# Fitting a nanobody to a DUF1697 protein

How does a binder grip a surface where glycine-rich loops offer exposed backbone, and small hydrophobic side chains lie among charged ones? Covering the hydrophobic groups is favorable, but every polar group taken out of water needs a new partner. This is the problem posed by our target, a DUF1697 domain-containing protein from Henriciella.

Target sequence: MNQWVVFLRGVNVGGNNKLPMKPLRDAMEAAGFEDVQTYIQSGNIVFRSSHASADAVGKAVTKLIEGAFGFAPRSHVRSADQLSRAIADNPFATKAQNDPKTVHVFFLAEAPGHKADLDAIYDLRAKSERTELIDDVFYLYAPDGIGRSKLVAQIEKWIPVPMTERNLRTVLAVHAMAATEGS

Starting nanobody: EVQLVESGGGLVQAGDSLRLSCTASGRTDSIYGVAWFRQAPGKEREFVSVINLKNGGPDYADSVRGRFSISADSAKNTVYLQMNSLKPEDTAVYYCAVKTRSLLSEIEDDSYYGHWGQGTQVTVSS

Here is the predicted structure of the unmutated complex.
């Protein structure tokens, strides 16, 4: 069985699409997923499964949630190794050493290739913001927060692939959960 | 530009109720959600409650669930936080904040909120 991480898009965001974490863990274990853990309320799930691919895992998790809870959030799936590589590739690790919440990690459903307009993204950056696209992960260093970020407001227009975002503190916590399962 | 003004704070005894108000002005049609955060002396700012203005759905931190309720009056551009059964540990400066971006899933992260009020003090004595 392989170790998987799922980031759900759009769960528990103020009202609709309520997804209680304990019933979710119970339903996943009843369906044959093993060692299911969740981190905070934003749909961060760590587990083991015999599914052979990230695509198969994502479809199975979304279908389970639809059947048990009545809505179908998009699942963004990484293997434990893929998550480790995303953390290692983070070009802003030194800048955010003492404040990992200043790095925002956008997990893309696929590497966008020519679909991404990085010149448009660069033009939208605040002076303090730094960005890097590496394969299917977009990194944003935003030391002043992203609540007023013009880049974040338009990122889906200029990188037009399905995505979900977590701050690096969450990514590191989820990674630590996935690492302890192997020990 | 969005401006936020909190009101309704004060000194009360344990078990009392207070109602905080957050009134928005300026370009209010872009507001996606309104949250309350609080900060006690020497503590980090922590999430209290949020309301999604697009669908009206509220959410709460576990420490206040069942005691606090959040609501909106769109005619007055005002969000209310009703605080019942107050405890000394609820003592803090309470801030309202607005969120204009639906992509952002982590509602408890204060870095996701772009505009903040000045704060209103709530003190709960035992």
């Amino acid at each position: 069985m392989n170790q998987w991480v799922v980031f759900l898009r759009g769960v528990n965001v103020g009202g609709n699409n309520k997804l209680p974490m304990k019933p979710l863990r119970d339903a996943m274990e009843a369906a044959g997923f093993e060692d299911v853990q969740t981190y905070i309320q934003s749909g961060n799930i760590v587990f083991r499964s015999s599914h052979a691919s990230a695509d198969a895992v994502g479809k199975a998790v979304t279908k389970l949630i639809e059947g048990a809870f009545g809505f179908a959030p998009r699942s963004h799936v990484r293997s434990a190794d893929q998550l480790s590589r995303a953390i290692a590739d983070n070009p802003f690790a030194t800048k955010a050493q003492n404040d990992p919440k200043t790095v925002h990690v956008f997990f893309l459903a696929e590497a966008p290739g020519h679909k991404a307009d990085l010149d448009a993204i660069y033009d939208l950056r605040a002076k303090s913001e730094r960005t890097e696209l590496i394969d299917d992960v977009f990194y944003l260093y935003a030391p002043d927060g992203i609540g007023r970020s013009k880049l974040v407001a338009q990122i889906e227009k200029w990188i037009p692939v399905p995505m979900t975002e977590r701050n690096l503190r969450t990514v590191l916590a989820v990674h630590a959960m996935a690492a302890t399962e192997g020990s | 530009e969005v401006q936020l003004v909190e009101s309704g704070g004060g000194l009360v005894q344990a078990g009392d109720s207070l109602r905080l108000s957050c009134t928005a002005s300026g370009r209010t049609d872009s507001i996606y959600g309104v949250a309350w955060f609080r900060q006690a002396p020497g503590k980090e700012r922590e999430f209290v409650s949020v309301i999604n203005l697009k669908n009206g759905g509220p959410d709460y931190a576990d420490s206040v669930r069942g005691r606090f309720s959040i609501s909106a009056d769109s005619a007055k551009n005002t969000v209310y936080l009703q605080m019942n059964s107050l405890k000394p540990e609820d003592t803090a400066v309470y801030y309202c904040a607005v969120k204009t971006r639906s992509l952002l899933s982590e509602i408890e992260d204060d870095s996701y909120y772009g505009h903040w009020g000045q704060g209103t003090q709530v003190t709960v004595s035992s």

All structures and binding effects here are computational predictions, with no experimental measurement behind them. Numbering runs sequentially along each chain and follows no antibody scheme.

The starting nanobody engages mainly through its third binding loop, CDR3, with further contacts from CDR2. Each step makes substitutions in the parent sequence, meaning the best binder so far, and only improvements are carried forward.

## 1. L to I at position 104

Relative to the parent sequence, this substitution makes the predicted interaction neither stronger nor weaker. L104 in CDR3 rests against target I146, whereas isoleucine only grazes target V13. The change in hydrophobic shape seems tolerated, but leucine stays.

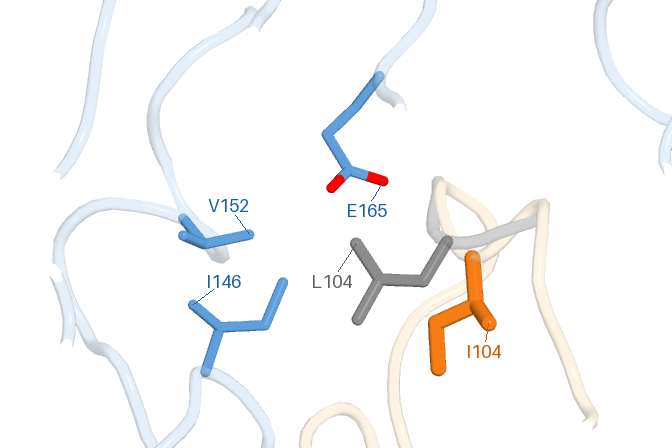
L to I at position 104, with the old side chain gray, the new one orange, and target I146, V152 and E165 blue. Here and below, any dashes link polar atoms that lie close in one sampled model; a bond that most other predictions lack is treated as absent in the text.

## 2. E to L at position 106

Leucine here makes for a far worse predicted binder. E106 in CDR3 lies against target R166 and hydrogen-bonds to target N167 and T170, despite the like charge of target E165 nearby. The variant cannot be placed reliably, but a leucine side chain forms no hydrogen bonds, which may explain the loss.

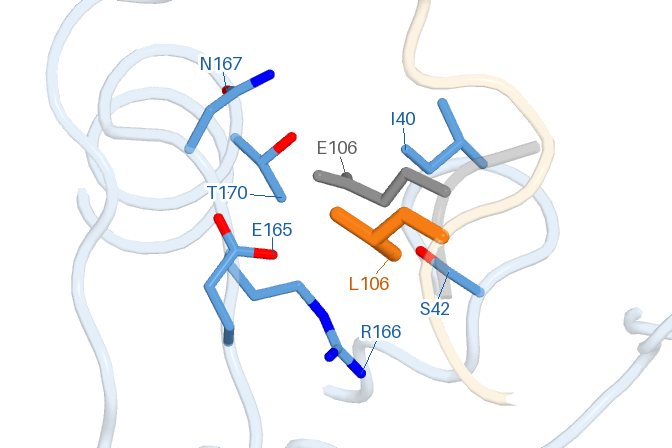
E to L at position 106, with target E165, R166, N167 and T170.

## 3. H to R at position 115

With arginine in place, the binder is expected to bind worse. H115 in CDR3 leans on target R148. The variant's binding geometry is uncertain, though repulsion between the arginines is a reasonable inference.

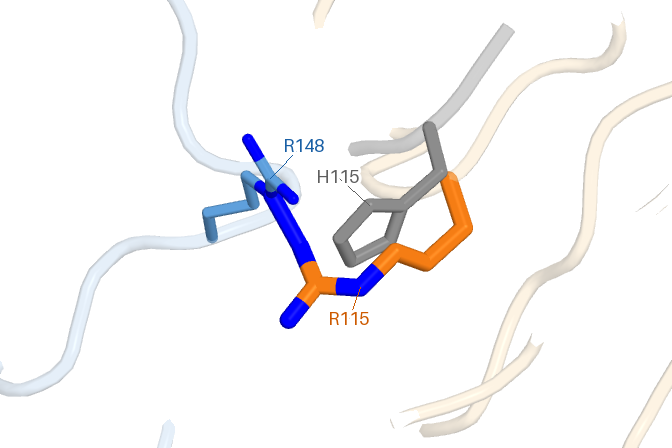
H to R at position 115, with target R148.

## 4. S to D at position 111, Y to F at position 112

With both substitutions included, the binder is predicted to fall far behind the parent sequence. In CDR3, S111 pairs its backbone with that of target I146 and G147. Binder Y112 sits against target H104 and I146 and hydrogen-bonds to target E165.

Aspartate adds charge beside the backbone pairing, and phenylalanine removes a hydroxyl. Either could be costly, and there is no dependable structure of the variant to guide us.

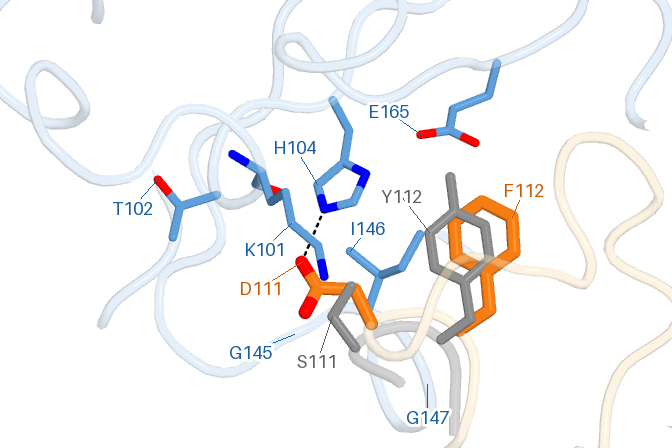
S to D at position 111 and Y to F at position 112, with target H104, I146, G147 and E165.

## 5. E to S at position 106

If this substitution is made, predicted binding is worse. Serine is polar but probably too short to reproduce glutamate's hydrogen bonds to target N167 and T170. The penalty is milder than with leucine, suggesting that polarity has some value, although the new contacts are unresolved.

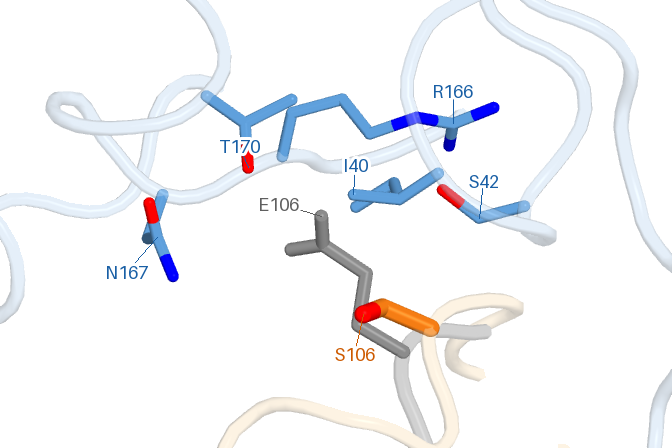
E to S at position 106, with target R166, N167 and T170.

## 6. Y to G at position 113

Built into the parent sequence, glycine greatly loosens modelled binding. Y113 in CDR3 only brushes target G147, and the variant has no trustworthy placement, so contacts do not explain the result. Perhaps the ring supports the loop's own shape.

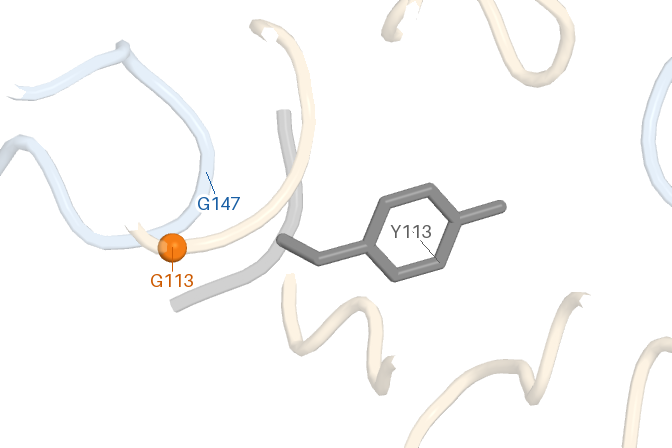
Y to G at position 113, with target G147.

## 7. Y to K at position 113

Lysine makes the computed interaction much weaker than that of the parent sequence. Again there is only a slight contact with target G147 to lose, and no clear binding arrangement emerges. A long, charged side chain fails as glycine does, consistent with a structural role for tyrosine.

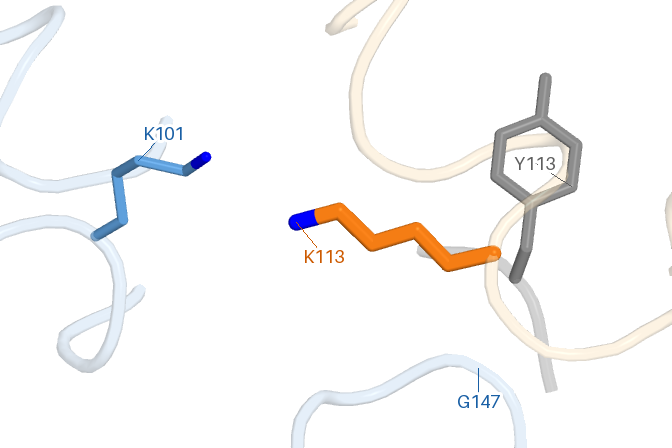
Y to K at position 113, with target K101 and G147.

## 8. E to K at position 106, S to Y at position 111

This pair makes for a far worse binder in the predictions. Lysine reverses the charge beside target R166, replacing the glutamate that bonds to target N167 and T170. Tyrosine adds bulk where the binder's backbone meets target I146 and G147. Repulsion and crowding are both plausible, but the variant's position is uncertain and the effects cannot be separated.

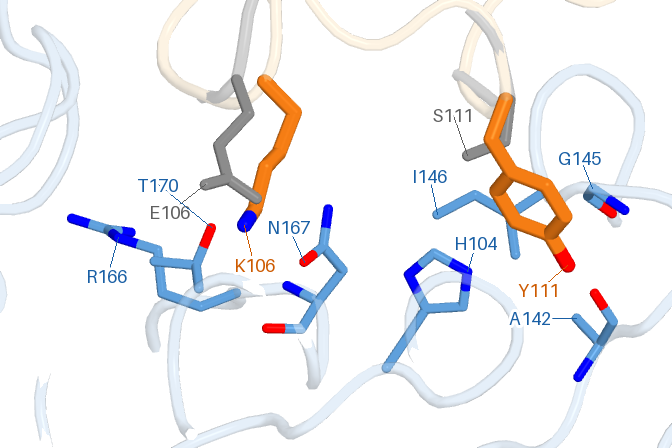
E to K at position 106 and S to Y at position 111, laid onto the parent's pose, with target I146, R166, N167 and T170.

## 9. G to F at position 57

With phenylalanine in place, the binder is expected to bind better. G57 in CDR2 hardly reaches target G14 and G15, while the new ring settles against target N12, V13, K18 and Q41. It probably fills space that glycine leaves empty.

Binder V50 now meets target V13, and binder N52 trades contact with target G14 for hydrogen bonds to the backbone of target N12 and G15. Although CDR3 gives up some contact with target V152 and R148, F57 is carried forward.

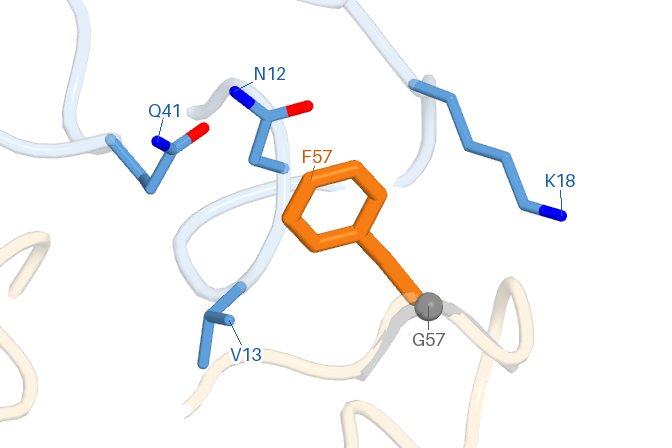
G to F at position 57, with the old binder laid onto the new pose beside target N12, V13, K18 and Q41.

## 10. S to G at position 111

With glycine included, the binder is predicted to outbind the parent sequence. The backbone hydrogen bonds to target I146 and G147 persist, so contacts alone do not explain the gain. Glycine may ease the close approach or permit a more comfortable backbone conformation. G111 joins the parent sequence.

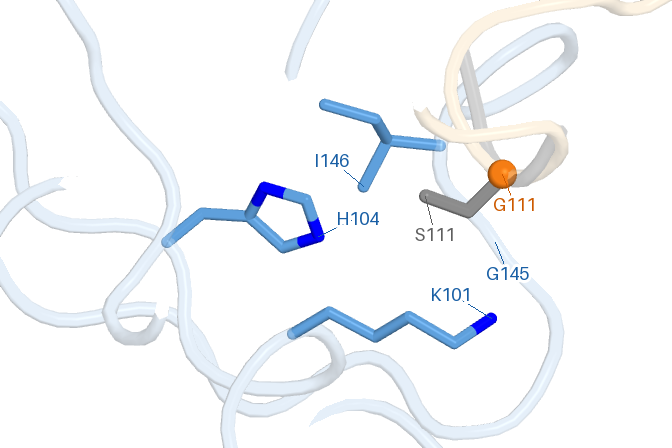
S to G at position 111, with target H104, G145 and I146.

## 11. N to V at position 52, L to Y at position 104

If both substitutions are made, modelled binding is far worse. N52 in CDR2 hydrogen-bonds to the backbone of target N12, V13 and G15, whereas nonpolar valine merely skims that loop. Binder N55 loses its hydrogen bonds there too.

Meanwhile, binder L104 fits against target I146 and V152, but the larger tyrosine finds no lasting contact. New contacts from binder Y32 and F57 do not compensate, and either substitution could be responsible.

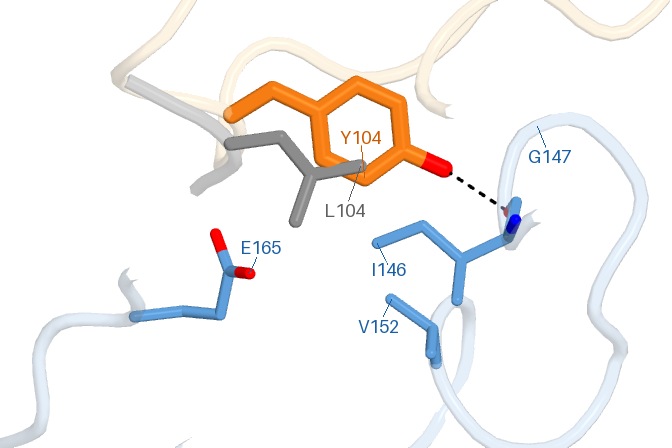
L to Y at position 104, with target I146, V152 and E165.

## 12. R to G at position 101, Y to W at position 112

Introduced together, these substitutions sharply loosen predicted binding. R101 in CDR3 hydrogen-bonds to the backbone of target G147 and S149 and lies along target V152 and A153. Glycine keeps none of this.

Tryptophan loses the hydrogen bonds that binder Y112 makes to target H104, E165 and N167, and binder L103 and L104 also shed contacts. The loop seems to lose its seating, though neither substitution can be singled out.

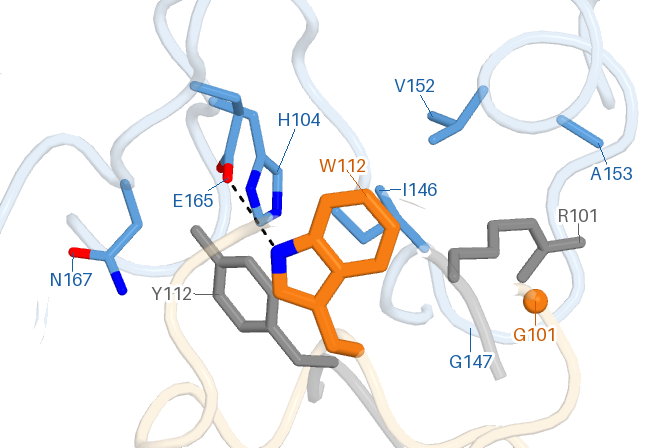
R to G at position 101 and Y to W at position 112, with target H104, G147, V152, E165 and N167.

## 13. R to Y at position 101

Relative to the parent sequence, tyrosine makes the computed interaction stronger. It retains the hydrogen bond to the backbone of target S149 and the contact with target V152 and A153, and it also spreads over target G147, R148 and S149. A neutral ring may suit this surface better than a positive charge beside target R148.

Binder H115 regains target R148, while the hydrogen bond from position 101 to target G147 disappears, as does the salt bridge from binder D110 to target K101. Y101 is kept.

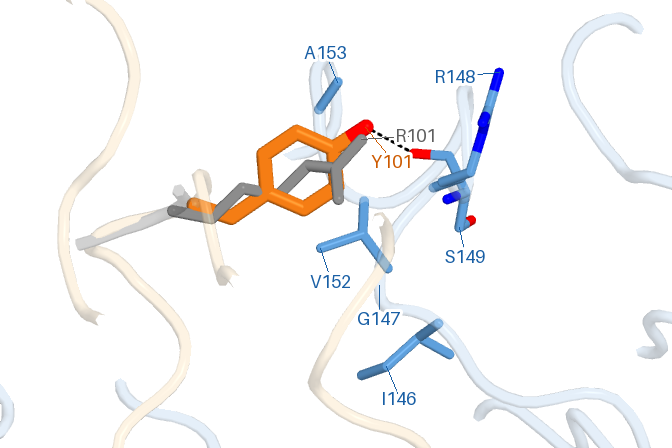
R to Y at position 101, with target G147, R148, S149, V152 and A153.

## 14. F to G at position 57, Y to H at position 101

Together these make for a worse predicted binder. Glycine forms a backbone hydrogen bond with target G14 but surrenders the ring's contacts with target N12, V13 and K18. Histidine bonds to the backbone of target I146 and touches target A153, covering less than tyrosine.

Even the restored salt bridge between binder D110 and target K101 does not compensate. The result agrees with step 9, but leaves histidine's own effect unknown.

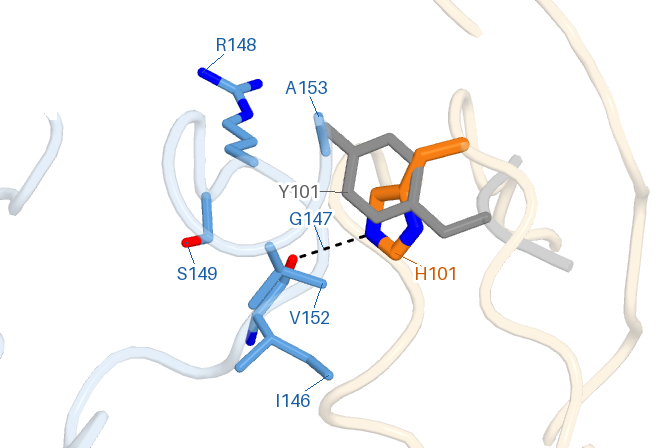
Y to H at position 101, with target I146, R148, S149 and A153.

## 15. S to D at position 105, I to S at position 107

With both CDR3 substitutions in place, the binder is expected to bind better. Binder S105 makes only glancing contacts. Aspartate forms a salt bridge with target R166, hydrogen-bonds to target T164 and the backbone of target G10, and nestles against target R9 and G14. Position 107 contacts target V13 before and after.

A carboxylate among arginines is an attractive explanation, but neither substitution is tested alone. Both are carried forward.

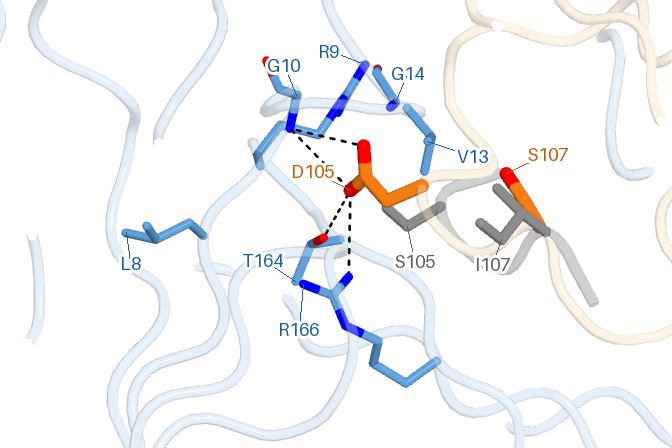
S to D at position 105 and I to S at position 107, with target R9, G10, V13, T164 and R166.

## 16. H to Q at position 115

With glutamine included, predicted binding tracks the parent sequence closely. Contact with target R148 becomes faint, and binder V50 loses target V13. Histidine's contact therefore seems dispensable, which supports reading step 3 as a charge problem. H115 stays.

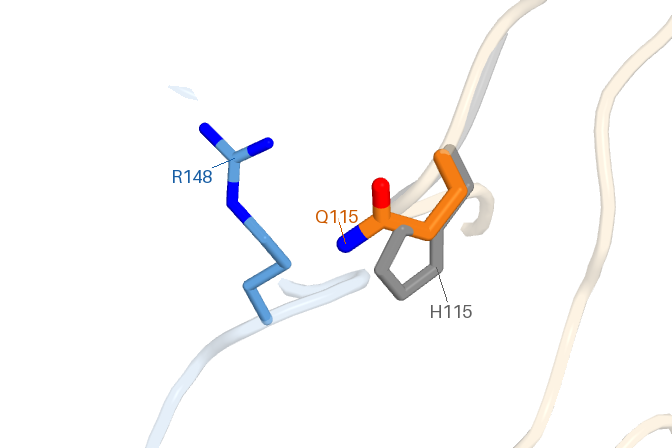
H to Q at position 115, with target R148.

## 17. D to E at position 110

If this substitution is made, the binder is predicted to bind about equally well. D110 in CDR3 now scarcely reaches target K101, and the longer glutamate finds no stable partner. Binder V50 again loses target V13. There appears to be little at stake here, and aspartate stays.

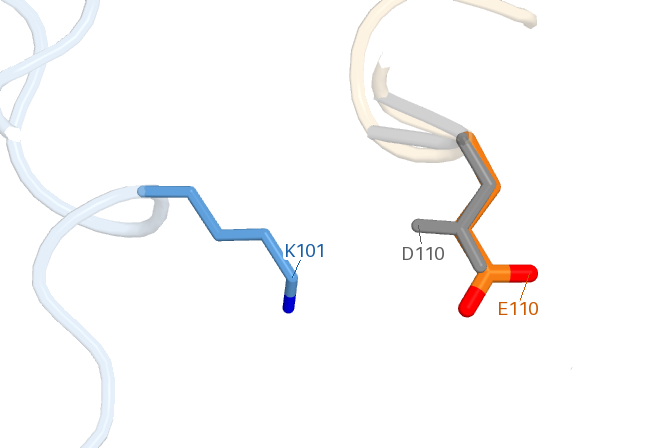
D to E at position 110, with target K101.

## 18. Y to G at position 113

Built into the current parent sequence, glycine again greatly loosens computed binding. Tyrosine still has only marginal contact with target G147, and the variant cannot be positioned with confidence. The gains elsewhere do not remove the need for Y113, presumably as a support for CDR3.

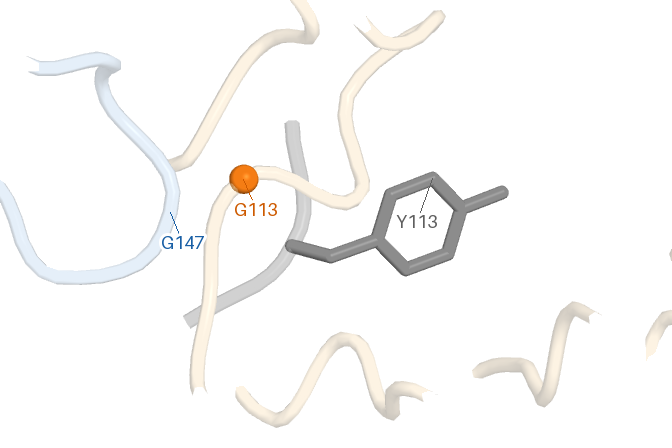
Y to G at position 113, laid onto the parent's pose, with target G147.

## What this target wants

The best design comes from step 15 and carries F57, Y101, D105, S107 and G111. It is predicted to bind far better than the starting nanobody, with a confidently modelled interface.

Final sequence: EVQLVESGGGLVQAGDSLRLSCTASGRTDSIYGVAWFRQAPGKEREFVSVINLKNGFPDYADSVRGRFSISADSAKNTVYLQMNSLKPEDTAVYYCAVKTYSLLDESEDDGYYGHWGQGTQVTVSS

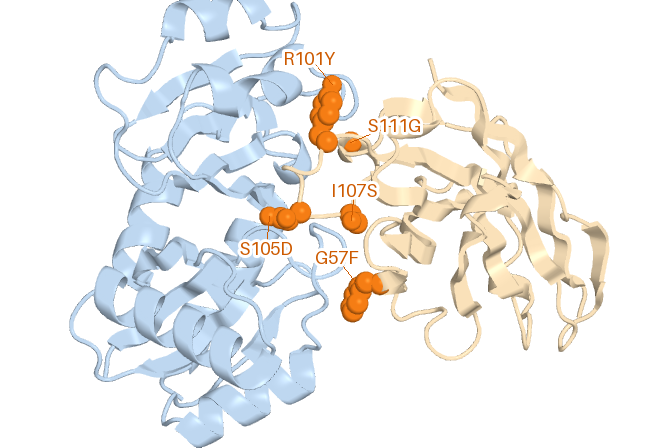
The final complex, with the target pale blue, the binder pale orange, and side chains that differ from the start as orange spheres.

In CDR2, the predictions favor an aromatic ring at position 57 against target N12, V13, K18 and Q41. Beside it, binder N52 and N55 supply hydrogen bonds to the target's exposed loop backbone.

In CDR3, they favor tyrosine at 101 over target G147 to S149, an aliphatic side chain at 104, and glycine at 111 where the backbones pair. Binder Y112 combines ring contact with hydrogen bonding to target E165 and N167. Acidic side chains suit the region around target R166: glutamate at 106, and aspartate at 105, tested only alongside serine at 107. Tyrosine at 113 is favored despite its slight contact, while positions 110 and 115 tolerate the conservative substitutions tried.

The predictions argue against replacing binder E106 or Y113, and against arginine at 115. With less certainty, because these substitutions come in pairs, they also disfavor bulk or charge at 111, other aromatics at 112, valine at 52, glycine at 101 and tyrosine at 104.